Scientist: The target is a DUF3293 domain-containing protein from Neiella, possibly just one domain of it. The site spans several strands, a neighbouring loop, a bit of helix and the chain's tail. The binder is a nanobody, and both chains are numbered sequentially.

Target: MKTTWQLYSDTVFWVLQTLPEHVSGFIVTAHNPLGRLCEPAANRLADNLLLAELEQRQHRFRRIIGCSPDLTHQEAGWFVFADLNEGIRLAKCFEQNAVYWVEQGELSLHPCLLTQHQNTALGQLSHRLWLAT

Starting nanobody: QVQLQESGGGLVQAGGSLRLSCAASGRISSNYLMAWFRQTPGKEREFVAAIDWSGGGTLYADSVKGRLTISRGNAKNTVSLQMNVLKPDDTAVYYCAAAKRGRRRRFSYWGQGTQVTVSS

The two are predicted to dock like this:
Amino acid sequence: MKTTWQLYSDTVFWVLQTLPEHVSGFIVTAHNPLGRLCEPAANRLADNLLLAELEQRQHRFRRIIGCSPDLTHQEAGWFVFADLNEGIRLAKCFEQNAVYWVEQGELSLHPCLLTQHQNTALGQLSHRLWLAT
Amino acid sequence: QVQLQESGGGLVQAGGSLRLSCAASGRISSNYLMAWFRQTPGKEREFVAAIDWSGGGTLYADSVKGRLTISRGNAKNTVSLQMNVLKPDDTAVYYCAAAKRGRRRRFSYWGQGTQVTVSS
């Protein structure tokens, strides 16, 4: 079985709306806190709480789904047009091991609860982004 | 070069069921994704479901989750969309699509579509 960091590093993303080519923002999920698989109903509730937090803070956001390349694992989440520090704060608030950061189209993986890892460059977001249109 | 042909569309009453099929000509291998999209007049084409051809997972749009099921069909090189508890809002032309994994992450092959009409 791959390590948690390897799984996060291999994630592909599906969007139903286009993202700007030089976009900056973070990708966060509320699914499976602490990396532990949760029931779908619990994950839906957590996602609703994350959405409520995004709305409360008046963030702009878009639905994004992080998937294993073979689609056997999926975590619905949000691309949020805000800075990395906010991404780390929200990820920790929702007990997430890591958060994705996008800087002008360049994707990186940042530890949150998995503090033994270093920030990891993952290349261009566009190389792992499926547009479902 | 893959050619796709949809079949199984038709008229059905709300609450009913329908199964769509898509036959692919040419070689479909383990690094392909297959999908269904739909389009109503005056709207943009909408994603419905995708399946990893190697037998991995499936992905569904929220609007259809729990009612529609994508699967590999009984015949070789086919994909199916089982549609249950159909609603008038499901009325659309349904398109089969295919993509080979690679640098471009877009569906490159499209069928001509099959009409599904759900009456109240």

How do they meet?

Colleague: Every structure and binding effect here is a computer prediction, with nothing measured. The nanobody's CDR2 lies along the target's P69 to T72 loop, while CDR1, CDR3 and part of the framework cover the target's W14, W130 and tail. Each variant is compared with the reference, the best design so far.

Scientist: What does A50G do, in the nanobody's CDR2?

Colleague: The modelled interface deteriorates sharply. A50 rests against the target's W14, and with glycine there is no reliable pose. Losing the methyl group may leave a gap beside the ring or loosen the backbone.

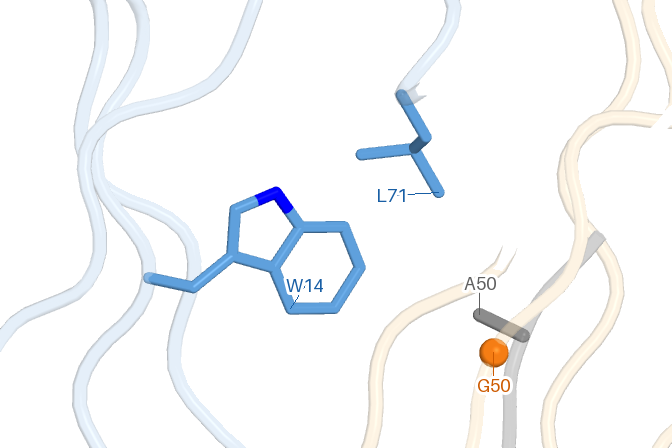
A50G near target W14 and L71, with the old side chain gray, the new one orange and target residues blue. Here and below, any dashes link polar atoms that lie close in one sampled model; the discussion ignores those that don't recur across predictions.

Scientist: And G56L, further along CDR2?

Colleague: Here the modelled interface deteriorates. G56 only grazes the target's D70 and T72, and the leucine variant cannot be placed with confidence. A bulky, greasy side chain may suit neither this turn nor those polar neighbours.

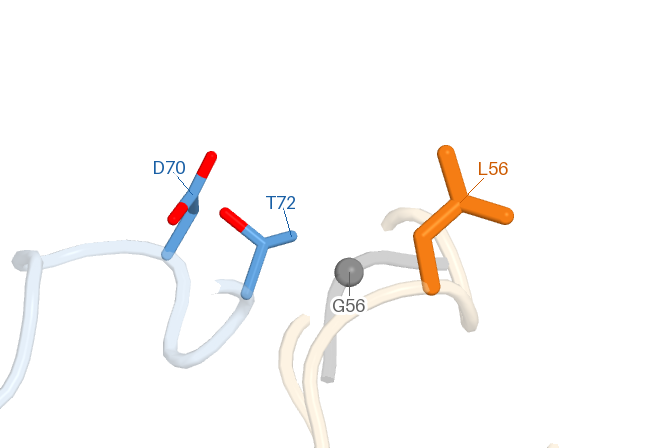
G56L beside target D70 and T72.

Scientist: What about G57A, next door?

Colleague: That brings a large deterioration in the modelled interface. The backbone of G57 hydrogen-bonds to the backbone of the target's D70, whereas the alanine variant finds no dependable pose. Glycine allows close approaches and backbone angles that even a methyl group can hinder.

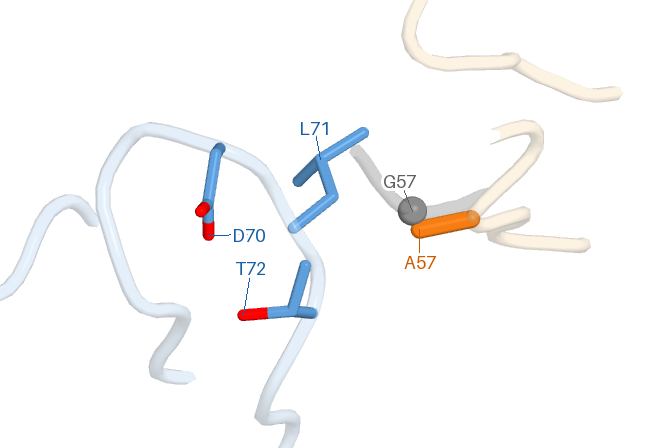
G57A with target D70, L71 and T72.

Scientist: How does G57R fare?

Colleague: The modelled interface again deteriorates badly. Arginine could in principle pair with the target's D70, but no convincing pose emerges. With a small and a large replacement both failing, the position probably needs glycine's shape or flexibility.

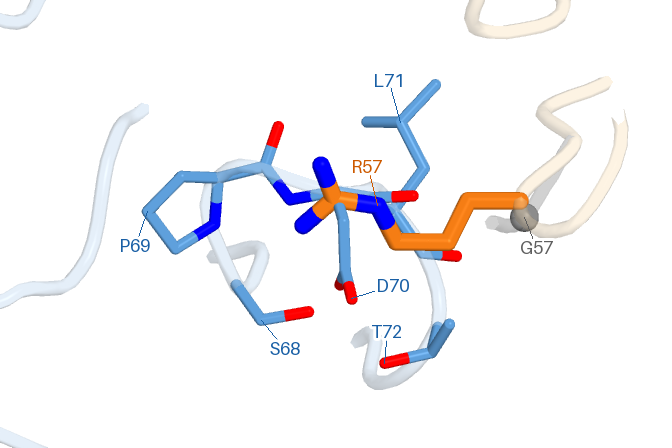
G57R laid onto the reference pose, beside target S68 through T72.

Scientist: What happens with R106E, in CDR3?

Colleague: The modelled interface is essentially unchanged. Arginine and glutamate both just brush the target's W130, which may be why reversing the charge matters so little. The starting design remains the reference.

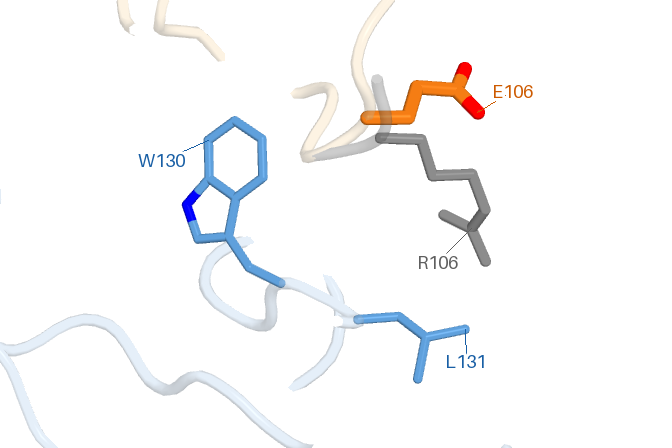
R106E near target W130 and L131.

Scientist: And its neighbour, with F107I?

Colleague: A steep deterioration of the modelled interface follows. F107 lies against the target's W14 and W130, and the isoleucine variant has no trustworthy pose. Isoleucine is hydrophobic too, but presumably lacks the reach and flat face needed against the tryptophans.

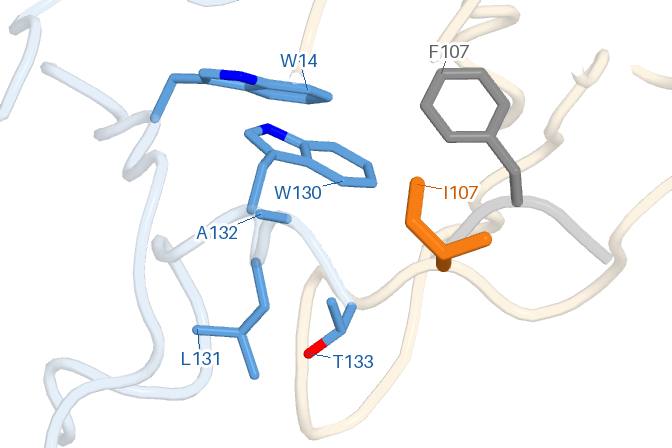
F107I with target W14, W130 and L131 through T133.

Scientist: Back in CDR2, what does G55S do?

Colleague: The modelled interface improves, and this variant becomes the reference. G55 has no lasting contact, while serine sits against the target's D70 and hydrogen-bonds to its backbone. Elsewhere the nanobody's L33 gains contact with target L71, L59 meets target C67, and D62 forms a salt bridge with target R63. The G57 backbone bond disappears, as does packing between the nanobody's R105 and target R128. The small hydroxyl side chain seems to give CDR2 a new hold on the loop, though the wider rearrangement may contribute.

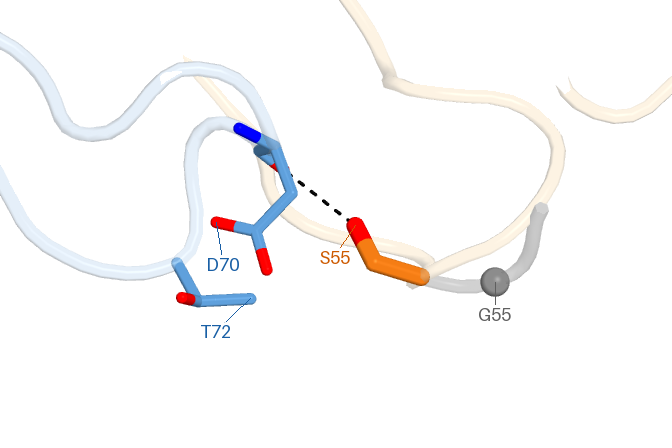
G55S beside target D70 and T72.

Scientist: With S55 in place, what about R106K?

Colleague: It leaves the modelled interface about level. Arginine skims the target's W130 and L131, and lysine skims only W130. The nanobody's D62 also loses its salt bridge, at no evident cost.

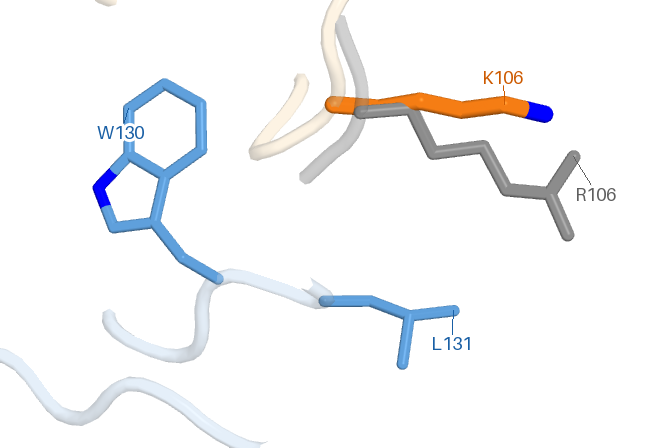
R106K near target W130 and L131.

Scientist: And the same swap elsewhere in CDR3, R103K?

Colleague: There is no appreciable change in the modelled interface. R103 has no persistent partner, and lysine only just reaches the target's H127. The nanobody's R105 regains contact with target R128, but neither lysine mutation is kept.

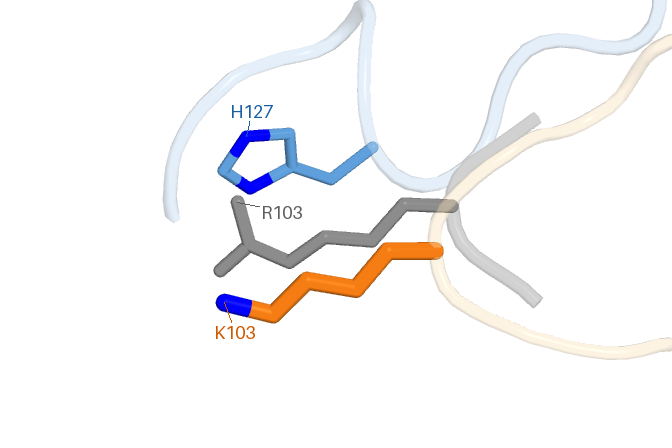
R103K near target H127.

Scientist: What does R105Q do in that loop?

Colleague: With this mutation the modelled interface improves. In the reference, R105 packs only against the target's L129. Glutamine lies along R128, L129 and W130 and hydrogen-bonds to the backbone of H127. A neutral amide plausibly settles beside the positive R128 more easily than another arginine does. The nanobody's F47 loses contact with target L16, and the D62 salt bridge goes, yet the variant carrying S55 and Q105 is the new reference.

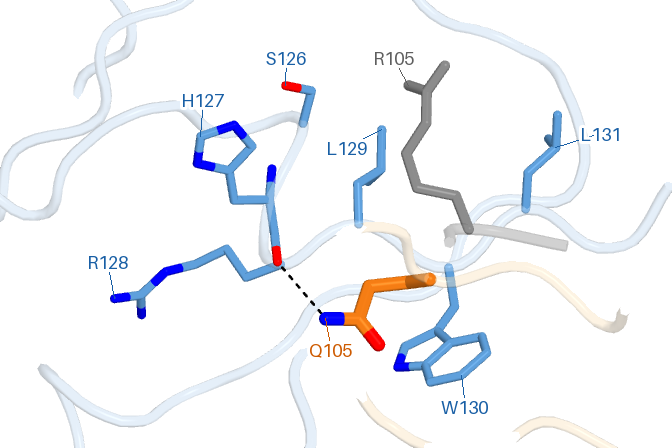
R105Q alongside target S126 through L131.

Scientist: How about K100R, also in CDR3?

Colleague: The modelled interface holds steady. Neither side chain makes a consistent contact with the target, and the charge is the same, so the reference keeps its lysine.

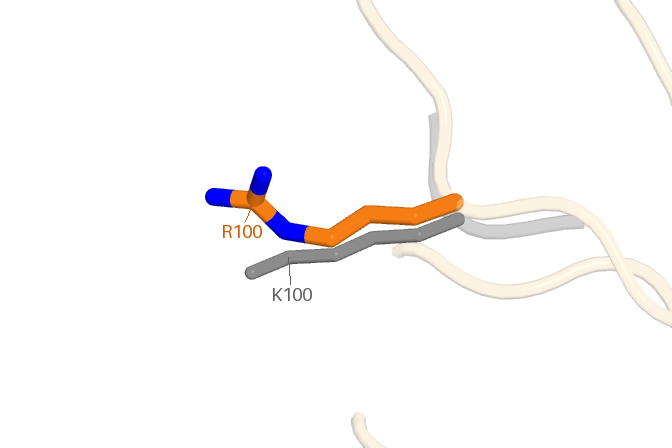
K100R, with no target residue close enough to be drawn.

Scientist: What if the new glutamine changes, with Q105D?

Colleague: The modelled interface deteriorates greatly. Glutamine's bond to the target's H127 and its packing along R128 to W130 give way to an uncertain pose. A negative charge might look attractive near R128, but aspartate is shorter and has no side-chain donor for a backbone carbonyl. Glutamine and arginine both offer reach and a donor, which may be what this spot requires.

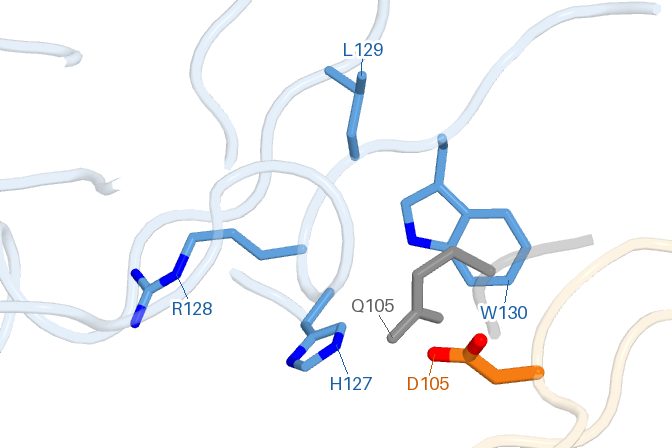
Q105D laid onto the reference pose, beside target H127 through W130.

Scientist: And aspartate in CDR2, with S55D?

Colleague: For the modelled interface, that is a major deterioration. Serine hydrogen-bonds to the backbone of the target's D70, while the aspartate variant has no credible pose. Repulsion between neighbouring carboxylates is a likely cause.

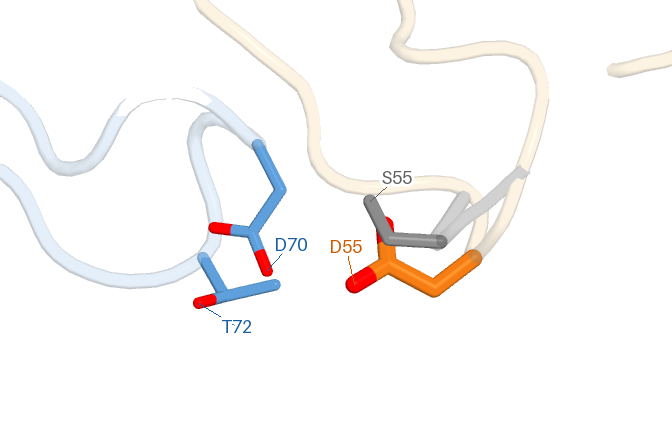
S55D beside target D70 and T72.

Scientist: What about S55Y?

Colleague: The modelled interface deteriorates heavily. Tyrosine still leans on the target's D70, but the hydrogen bond is gone. Its hydroxyl sits at the far end of a large ring, probably too far out to replace serine's. Glycine also lacks that bond and does less harm, so bulk itself seems costly.

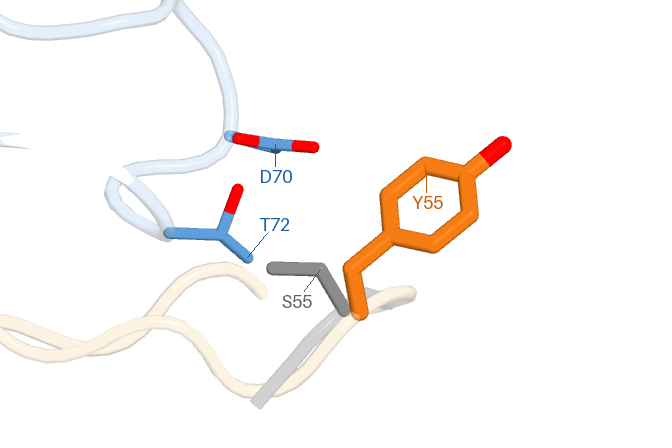
S55Y beside target D70 and T72.

Scientist: How does F107I behave on the present reference?

Colleague: Once more the modelled interface deteriorates severely. Isoleucine gives up phenylalanine's packing on the target's W14 and W130 and merely brushes L131 and A132. The nanobody's framework residues F37 and F47 also lose contact with A132, suggesting that the ring helps seat the surrounding surface.

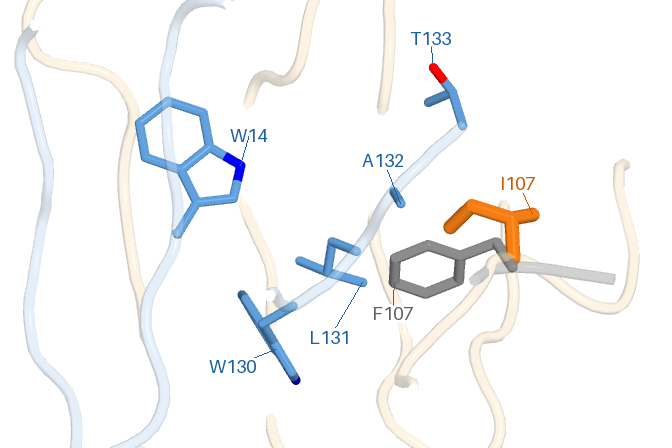
F107I in the updated reference, with target W14, W130 and L131 through T133.

Scientist: What does L33N do, in CDR1?

Colleague: It makes the modelled interface deteriorate a great deal. Leucine spans the target's W14, L71 and W130, and asparagine keeps only W130. The nanobody's Q105 also loses its bond to H127. D52 picks up target L71 and the D62 salt bridge returns, without making up the loss. A polar amide seems poorly matched to this hydrophobic patch.

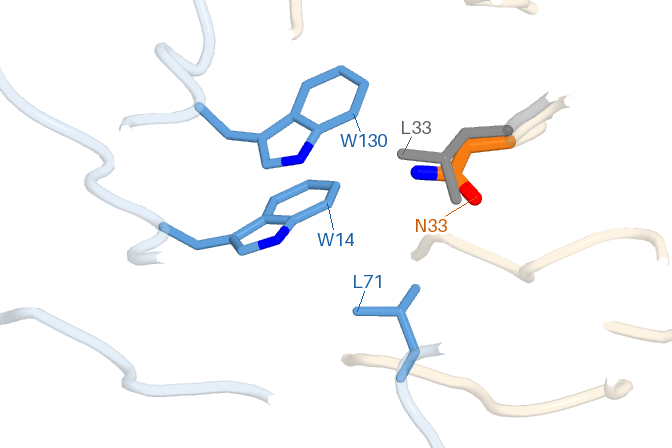
L33N among target W14, L71 and W130.

Scientist: And A50V, in CDR2?

Colleague: The modelled interface comes out much the same. In this reference alanine only lightly touches the target's W14 and L71. Valine presses against both, but the nanobody's L33 loses L71, so one contact may simply replace another. Alanine stays.

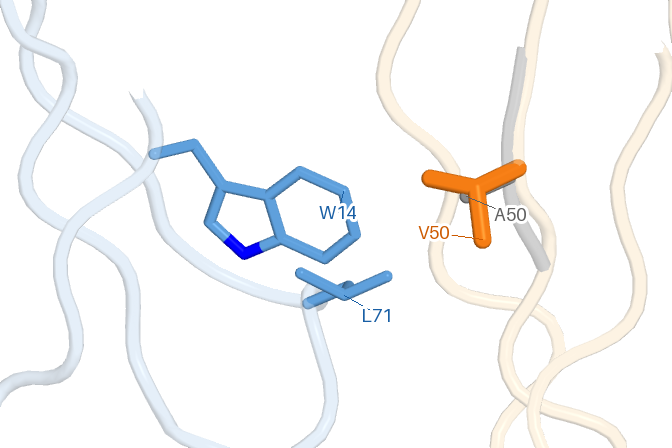
A50V near target W14 and L71.

Scientist: What about F107D, in CDR3?

Colleague: The deterioration in the modelled interface is large. Phenylalanine's contact with the target's W14 and W130 is replaced by no well-defined pose. Like isoleucine, aspartate lacks the ring, and it would also put a charge against nonpolar surface.

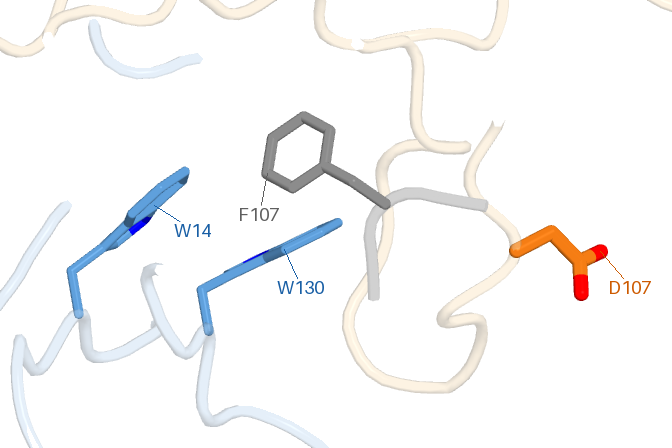
F107D laid onto the reference pose, beside target W14 and W130.

Scientist: Which design is best overall?

Colleague: The one carrying G55S and R105Q. Its modelled interface improves greatly on the start, although confidence in that interface is only moderate.

Final nanobody: QVQLQESGGGLVQAGGSLRLSCAASGRISSNYLMAWFRQTPGKEREFVAAIDWSSGGTLYADSVKGRLTISRGNAKNTVSLQMNVLKPDDTAVYYCAAAKRGRRQRFSYWGQGTQVTVSS

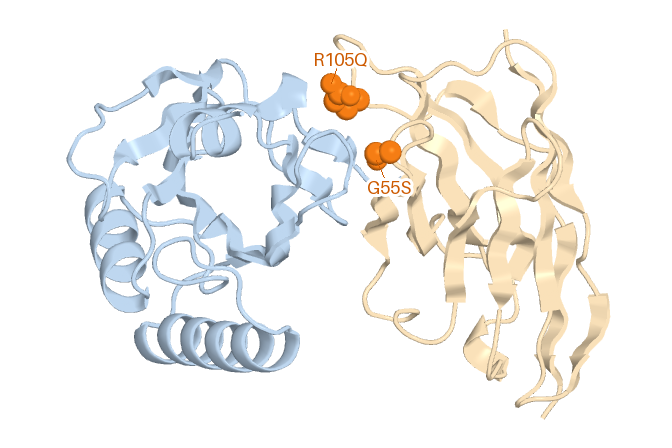
The final complex, with the target pale blue, the nanobody pale orange and the side chains that differ from the start as orange spheres.

Scientist: So what does this target want from a binder?

Colleague: The predictions favor hydrophobic cover for the target's W14 and W130, with an aromatic ring at binder position 107, leucine at 33, and alanine or valine at 50. The binder's F37, F47, L59 and A99 extend that surface, though no mutation tests them.

Around it, they favor neutral side chains that reach the target's backbone: a small serine at 55 for D70 and a longer glutamine at 105 for H127. The binder's T58 and R101 add untested hydrogen bonds around the target's loop. Binder positions 100, 103 and 106 tolerate the swaps tried but gain nothing.

The predictions argue against replacing the binder's G56 or G57, putting bulk at 55, placing aspartate at 55, 105 or 107, making 33 polar, and removing the side chain at 50 or the ring at 107.